The starting design was a 124-residue nanobody (VHH) modelled against a bacterial DUF551 domain-containing protein, with all three CDRs resting on a surface rich in aromatic and acidic side chains.

Target sequence: MTGERDTTMQTEWQPISTAPKDGTEFNAYRPDQGVFTCRHAHAEEFVAKDMNGDPVEEYPDFECWWHDRWGWLEGDETPTHWTPLPPAPEREGAG

Starting nanobody: EVQLVESGGGLVQPGGSLRLSCAASGRSIRILNTGWYRQAPGKGRELVAGILAFSTITGYADSVKGRFTISRDNAKNTLYLQMNSLRPEDTAVYYCAFKIGPSWIDNEDDVDYWGQGTLVTVSS

Here is the predicted structure of the unmutated complex.
Amino acid sequence: MTGERDTTMQTEWQPISTAPKDGTEFNAYRPDQGVFTCRHAHAEEFVAKDMNGDPVEEYPDFECWWHDRWGWLEGDETPTHWTPLPPAPEREGAG
Amino acid sequence: EVQLVESGGGLVQPGGSLRLSCAASGRSIRILNTGWYRQAPGKGRELVAGILAFSTITGYADSVKGRFTISRDNAKNTLYLQMNSLRPEDTAVYYCAFKIGPSWIDNEDDVDYWGQGTLVTVSS
Repeated sequence: MTGERDTTMQTEWQPISTAPKDGTEFNAYRPDQGVFTCRHAHAEEFVAKDMNGDPVEEYPDFECWWHDRWGWLEGDETPTHWTPLPPAPEREGAG
Repeated sequence: EVQLVESGGGLVQPGGSLRLSCAASGRSIRILNTGWYRQAPGKGRELVAGILAFSTITGYADSVKGRFTISRDNAKNTLYLQMNSLRPEDTAVYYCAFKIGPSWIDNEDDVDYWGQGTLVTVSS
């Protein structure tokens, strides 16, 4: 069991090296881009047929940070920090 | 801010060869789905060949299979189309096209970046 110091709903920015790699969305930050939603993804999540609609024989063996509008983020596009998304408002209505 | 510059078009006899280049700047070509479209006179644009992001997986339109080879040089950030055994029906303006996203660049309405085009004329 990991210690409680590693599990928090913190608003503090953390280095990207500690970000979830299980597909959980989070707020990402890079100084030249600002804040954006990001997650870790595997290329096979987006398995494609070939251009003619036939199944491909191999899948890309690649995983990286993913943004729904900007795509894969690597190299100088890599986020530097992350923080969890805020909880959904509907939890407040549970009564 | 992605810029695409095609080159290598020209006039060639049937049976000849040309190599098209598309030099990209602004984003790494490795992380984009890339391909070549062409537009013949009086026709819409059609996808000729493509490469999936982060892979060596390539695809070709049936009309060019065995004659055209698409390739990518990540170090030069350049996409290529080697066209062999050219036929008059290959005459078209050729465009490089790049797409952000998870899959093939097979819908021209989803293309994010277009080059300005390079003319290939195959005349008998």

Numbering is sequential along each chain, not by an antibody scheme. In CDR1, Arg27 hydrogen-bonded to the backbone of target Trp70 and Trp72 and formed a salt bridge with Glu77. Binder Arg30 paired with target Glu74, and binder Ile31 lay against target Trp72 and Glu74. In CDR2, Phe54 met target Phe62, Trp72 and Glu74, while Ser55 and Ile57 sat by target Pro60. CDR3 placed Ile100 on target Trp70, Pro102 on target Phe46 and Trp66, and Trp104 along the target's Lys49 to Met51 loop.

All structures and binding effects here come from computation, not measurement. Each trial altered the baseline, meaning the best design up to that point.

Trial 1 made R27K in CDR1, and the variant was predicted to bind worse. Arginine had engaged target Glu77 and the backbone of Trp70 and Trp72, whereas the lysine variant could not be placed reliably. Lysine keeps the charge, so the likely loss was the flat guanidinium group, which can donate hydrogen bonds to several partners across a wide span.

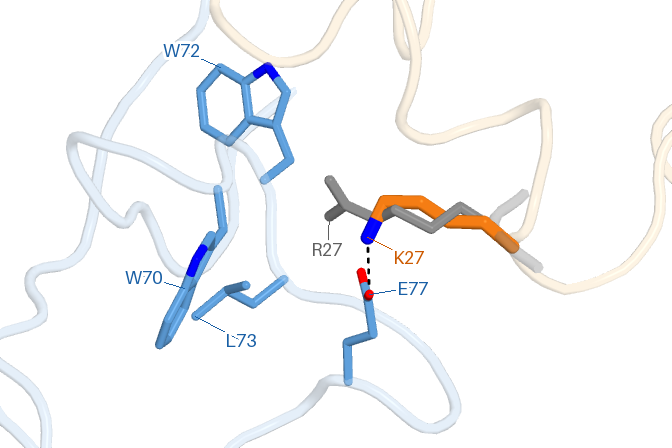
R27K beside target Trp70, Trp72 and Glu77, with the old side chain gray, the new one orange and target residues blue. Dashes in these pictures mark polar contacts in a single prediction; the text counts only contacts that most of the models share.

Once F54M was in CDR2, in trial 2, predicted affinity was higher. Methionine kept the ring's contacts with target Phe62, Trp72 and Glu74 and also reached Cys64. A flexible hydrophobic chain may settle between those aromatics more easily than a rigid ring. F54M entered the baseline.

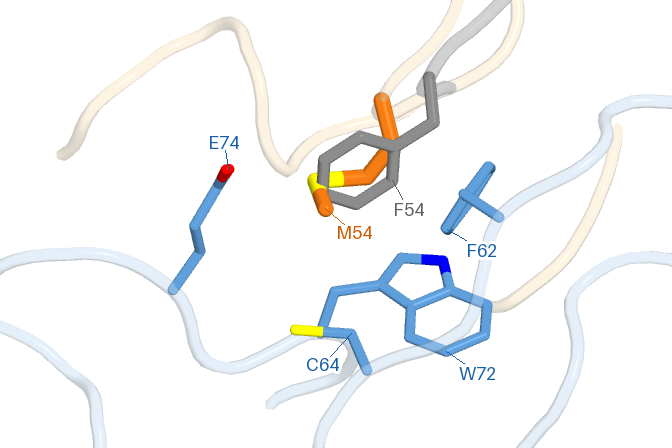
F54M among target Phe62, Cys64, Trp72 and Glu74.

Trial 3 was S55G, next door, and the direction of modelled binding was sharply downward. Serine had only grazed target Pro60, yet with glycine no dependable binding arrangement emerged. So faint a contact does not explain the loss, though glycine may have made CDR2 too flexible.

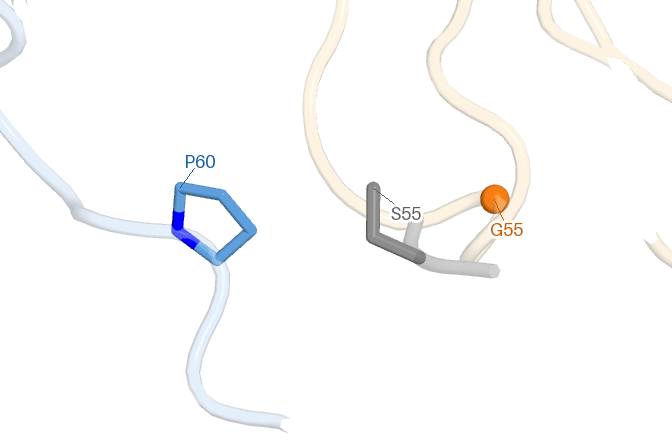
S55G near target Pro60, with the variant laid onto the earlier design's pose.

Trial 4 set G101L, in CDR3, against the baseline, and its computed binding was judged about equivalent. Glycine had brushed target Trp66 and Trp72, and leucine made similarly faint contact with Trp66 and Asp68. The added side chain apparently found little to bury itself against, and glycine stayed.

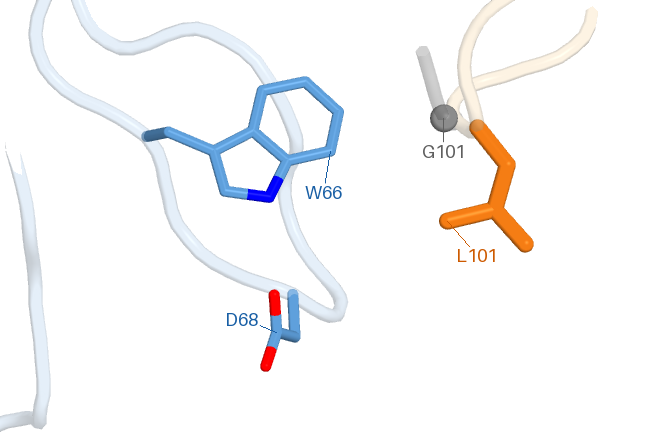
G101L beside target Trp66 and Asp68.

Of the baseline and the G59F variant in trial 5, the better predicted binder was the baseline. At this CDR2 position, phenylalanine turned a marginal contact with target Met51 into real packing, but binder Tyr60 lost its backbone hydrogen bond to target Asn52. Fitting the ring may have cost more than the new contact returned.

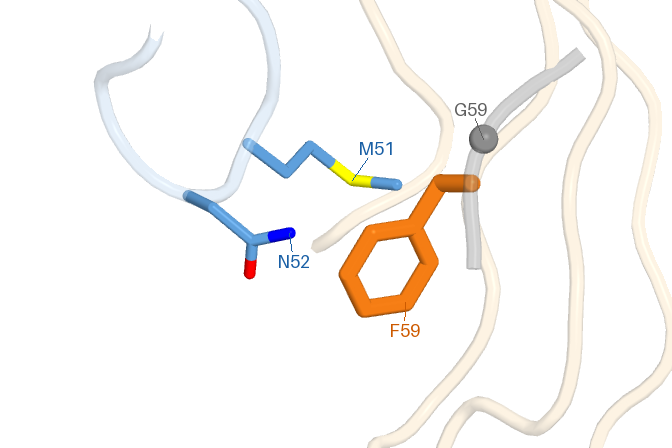
G59F beside target Met51 and Asn52.

In trial 6, the model suggested that W104L left affinity far lower than before. This CDR3 tryptophan had lain against target Asp50 and Met51 while hydrogen-bonding to the backbone of Lys49, and the leucine variant had no trustworthy placement. Leucine offers neither the broad indole face nor its NH donor, and either could have mattered.

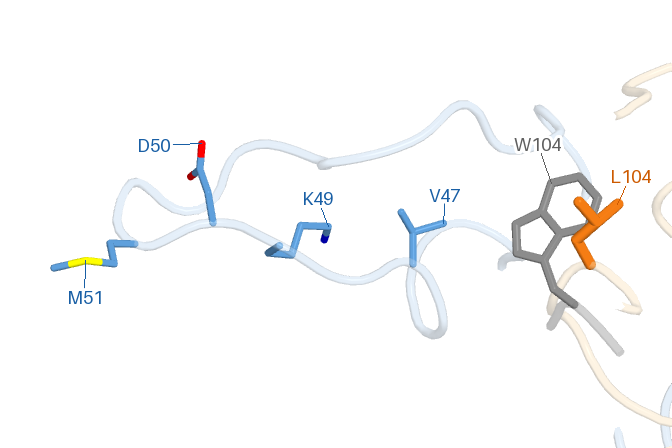
W104L beside target Val47, Lys49, Asp50 and Met51.

The I31Y variant of trial 7 was predicted to bind far worse. In the baseline, this CDR1 isoleucine only skimmed target Trp72, Glu74 and Glu77, and with tyrosine the model could not settle on a complex. Light contact need not mean spare room, and the large ring probably did not fit.

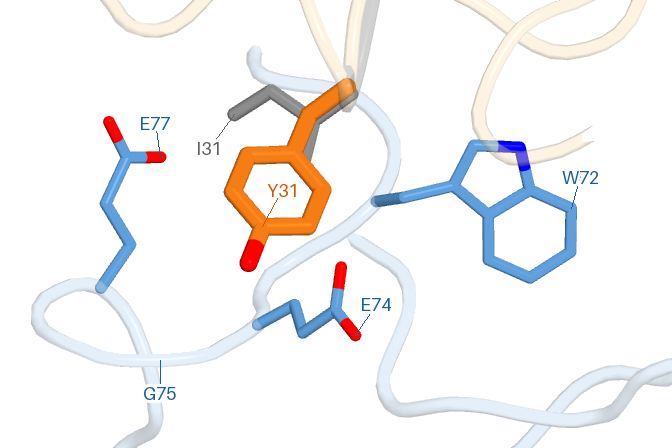
I31Y overlaid on the earlier design's pose, near target Trp72, Glu74 and Glu77.

With L52Y in CDR2, in trial 8, expected affinity was lower. Leucine had rested on target Val47, while tyrosine found no stable partner. Binder Leu47 also lost its contact with target Met51, and binder Tyr60 and Trp104 lost their hydrogen bonds to target Asn52 and Lys49. The bulkier residue seems to have disturbed the fit along that whole loop.

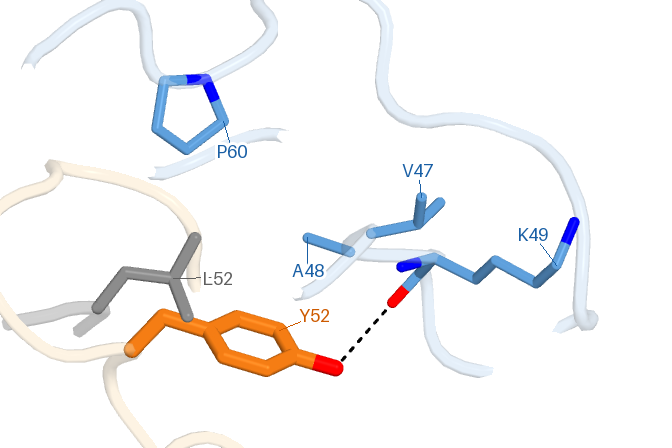
L52Y near target Val47, Ala48, Lys49 and Pro60.

For R27Y, in trial 9, predicted binding pointed steeply downward. Arginine had been holding target Glu77 and the Trp70 backbone, and the tyrosine variant's position was uncertain. An aromatic ring might look suitable beside tryptophans, but it cannot replace a salt bridge. Together with the lysine result, this suggested that both charge and hydrogen-bonding geometry mattered.

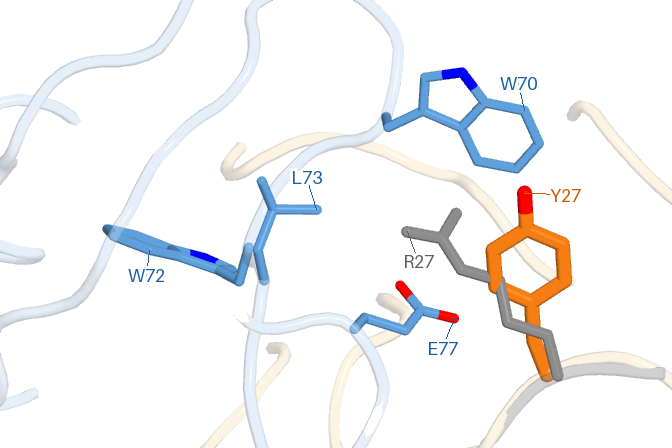
R27Y overlaid on the earlier design's pose, beside target Trp70, Trp72 and Glu77.

Trial 10 compared M54F plus I100K with the baseline, and modelled binding was judged far worse. Methionine had occupied the patch around target Phe62 and Cys64, and isoleucine had covered target Trp70, but the variant gave no reliable contacts to inspect. The reversal undid an earlier gain, and lysine put a charge at a hydrophobic contact. Their shares of the loss could not be separated.

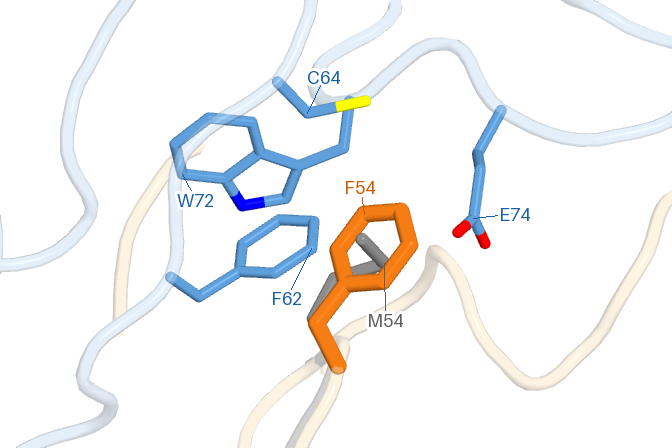
M54F among target Phe62, Cys64, Trp72 and Glu74.

Between the baseline and I31V, in trial 11, the better predicted binder was the variant. Although a carbon smaller, valine sat properly against target Trp72 and Glu74, which isoleucine had only skimmed. Binder Arg27 also regained its hydrogen bond to the target Trp72 backbone. Trimming the side chain plausibly let CDR1 seat more closely, consistent with the tyrosine result. I31V joined F54M in the baseline.

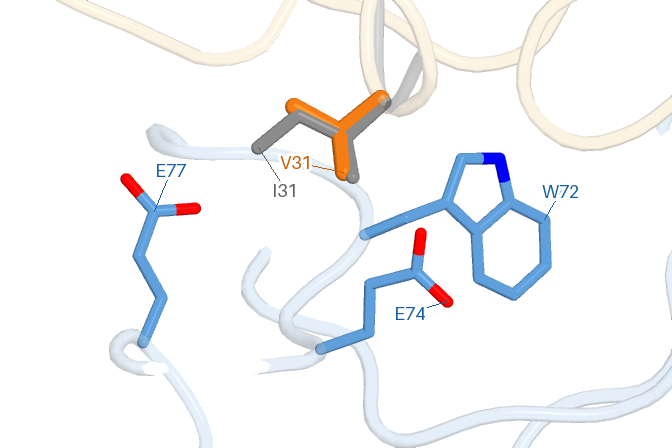
I31V beside target Trp72, Glu74 and Glu77.

Trial 12 combined V31T and M54F, which the model suggested left affinity lower. Threonine kept target Trp72 but lost Glu74, and phenylalanine lost target Cys64. Elsewhere, binder Ser28 gained a backbone hydrogen bond to target Glu77, and binder Leu52 reached target Val56 and Tyr59. However, binder Ile57, Tyr60 and Pro102 let go of target Pro60, Asn52 and Trp66, respectively. Since phenylalanine had already compared poorly with methionine, threonine's own effect remained unclear.

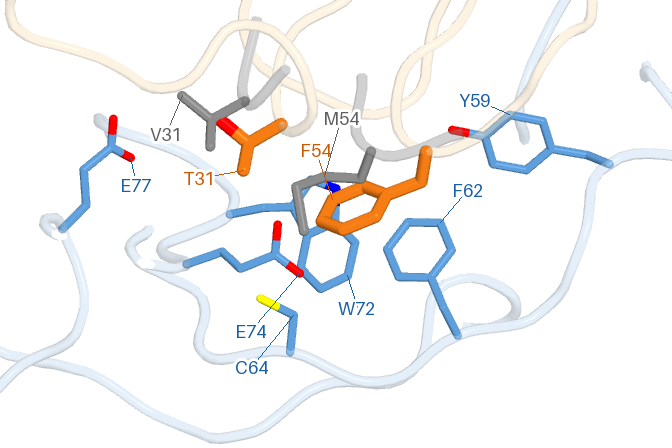
V31T and M54F with target Tyr59, Phe62, Cys64, Trp72, Glu74 and Glu77.

The variant in trial 13, carrying S55T in CDR2 and I100P in CDR3, was predicted to bind better. Threonine leaned on target Phe62, as serine by then did, and proline took over isoleucine's contact with target Trp70. What was new was that binder Arg27 also lay against Trp70. Both substitutions restrict backbone freedom and might have steadied their loops, but this trial alone could not credit either. Both were carried forward.

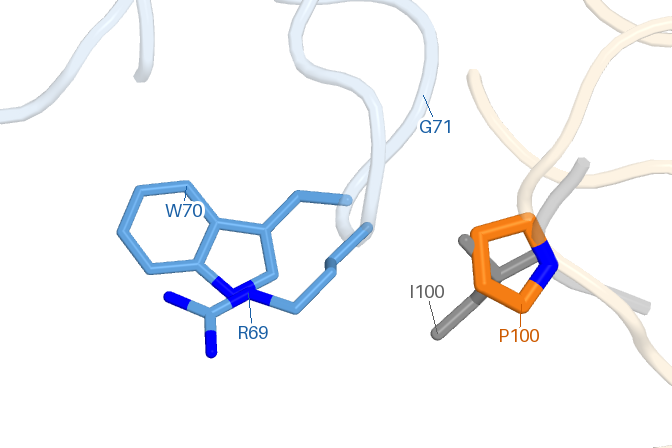
I100P beside target Arg69, Trp70 and Gly71.

Once R27Q and I57S were introduced in trial 14, computed affinity was far lower. Arginine's network with target Trp70, Trp72 and Glu77 and isoleucine's contact with target Pro60 gave way to a complex too uncertain to interpret. Glutamine lacks the charge, and serine lacks the hydrophobic surface. Earlier trials made the loss of arginine a strong suspect, without clearing I57S.

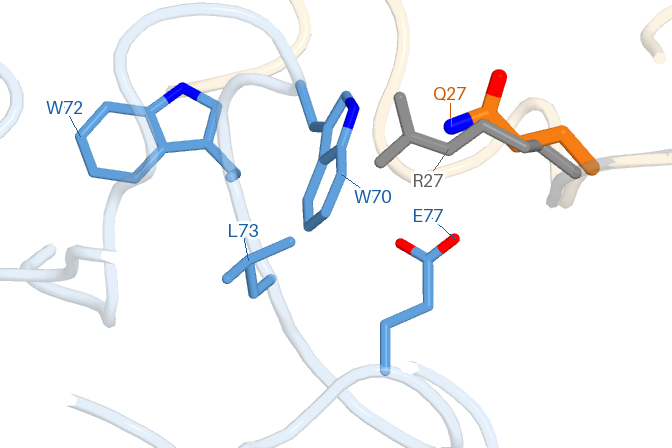
R27Q overlaid on the earlier design's pose, beside target Trp70, Trp72 and Glu77.

Trial 15 was A53V, in CDR2, and predicted binding moved downward. Alanine had lightly met target Phe62 and Trp72, while valine pressed more firmly on Trp72 alone. These contacts do not clearly explain the result, although a branched side chain might have strained the loop beside binder Met54.

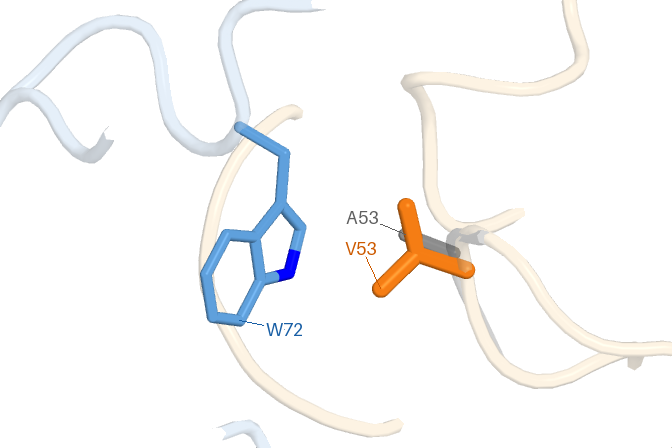
A53V beside target Trp72.

Trial 16 weighed the T55S reversal against the baseline, and its expected binding was judged about equal. Serine traded target Phe62 for Tyr59 and Pro60. Binder Ser28 gained a backbone hydrogen bond to target Glu77, and binder Leu52 reached target Val56 and Tyr59. Meanwhile, binder Ile57 left target Pro60, and Trp104 lost its hydrogen bond to target Lys49. Threonine stayed, but its apparent dispensability pointed to I100P as the likelier source of the gain in trial 13.

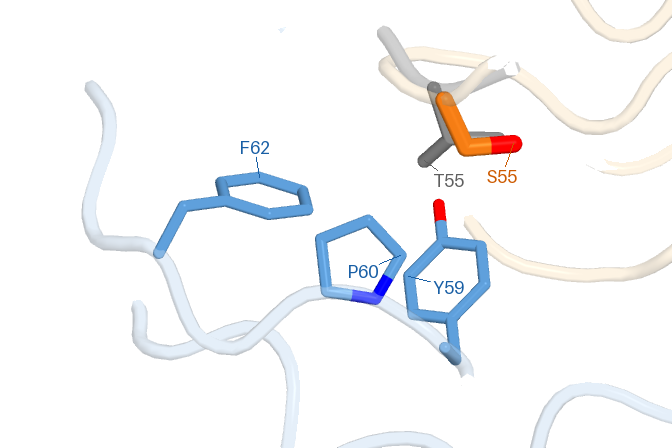
T55S near target Tyr59, Pro60 and Phe62.

Of the baseline and I57V, in trial 17, neither was predicted to be the clearly better binder. Valine preserved the contact with target Pro60, while binder Leu52 picked up target Tyr59 and binder Thr55 reached target Pro60. A slightly smaller hydrophobic residue seemed sufficient at this CDR2 position, but it brought no clear advantage, so isoleucine remained.

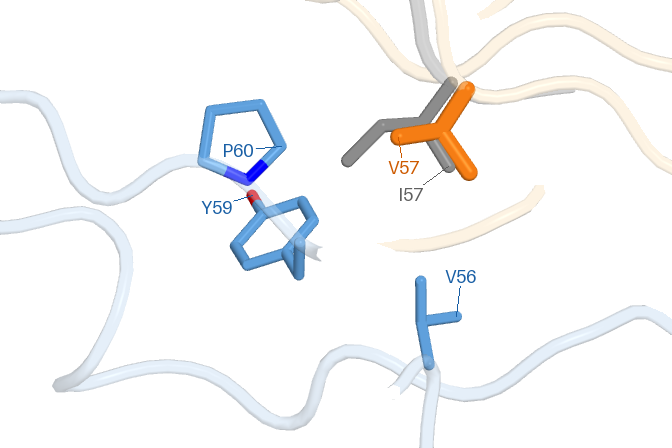
I57V near target Val56, Tyr59 and Pro60.

The best design overall came from trial 13 and carried I31V, F54M, S55T and I100P. It was predicted to bind far better than the start, with moderate confidence in the modelled interface.

Final nanobody: EVQLVESGGGLVQPGGSLRLSCAASGRSIRVLNTGWYRQAPGKGRELVAGILAMTTITGYADSVKGRFTISRDNAKNTLYLQMNSLRPEDTAVYYCAFKPGPSWIDNEDDVDYWGQGTLVTVSS

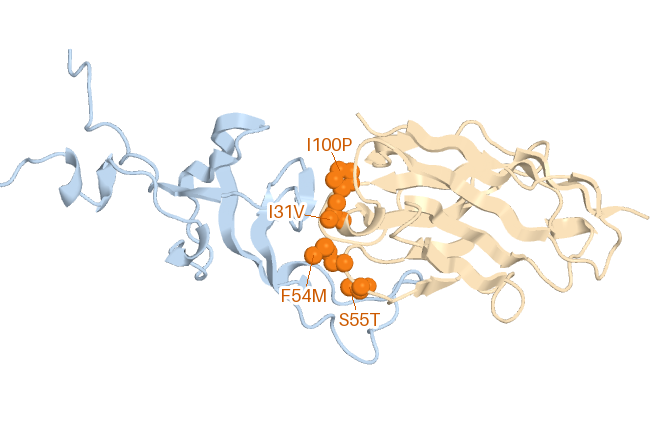
The whole final complex, with the target pale blue, the binder pale orange and side chains that differ from the start as orange spheres.

For this target, the predictions favored keeping binder Arg27 to pair with target Glu77 and bond to the Trp70 and Trp72 backbone, and binder Trp104 to cover the target's Lys49 to Met51 loop. Across the aromatic patch, they favored modest hydrophobic side chains: valine at binder position 31 near target Glu74, flexible methionine at 54 reaching target Cys64, and probably proline at 100 on target Trp70. Binder Leu52 on target Val47 was preferred to tyrosine, while position 55 accepted serine or threonine and 57 accepted isoleucine or valine. Binder Arg30, Leu47, Tyr60 and Pro102 also formed part of the interface but were never varied.

The predictions went against replacing Arg27, even with lysine, against leucine at 104 or glycine at 55, and against the bulkier residues tried at binder positions 31, 52, 53 and 59. They generally favored a close fit that preserved the surrounding salt bridges and hydrogen bonds over a larger side chain.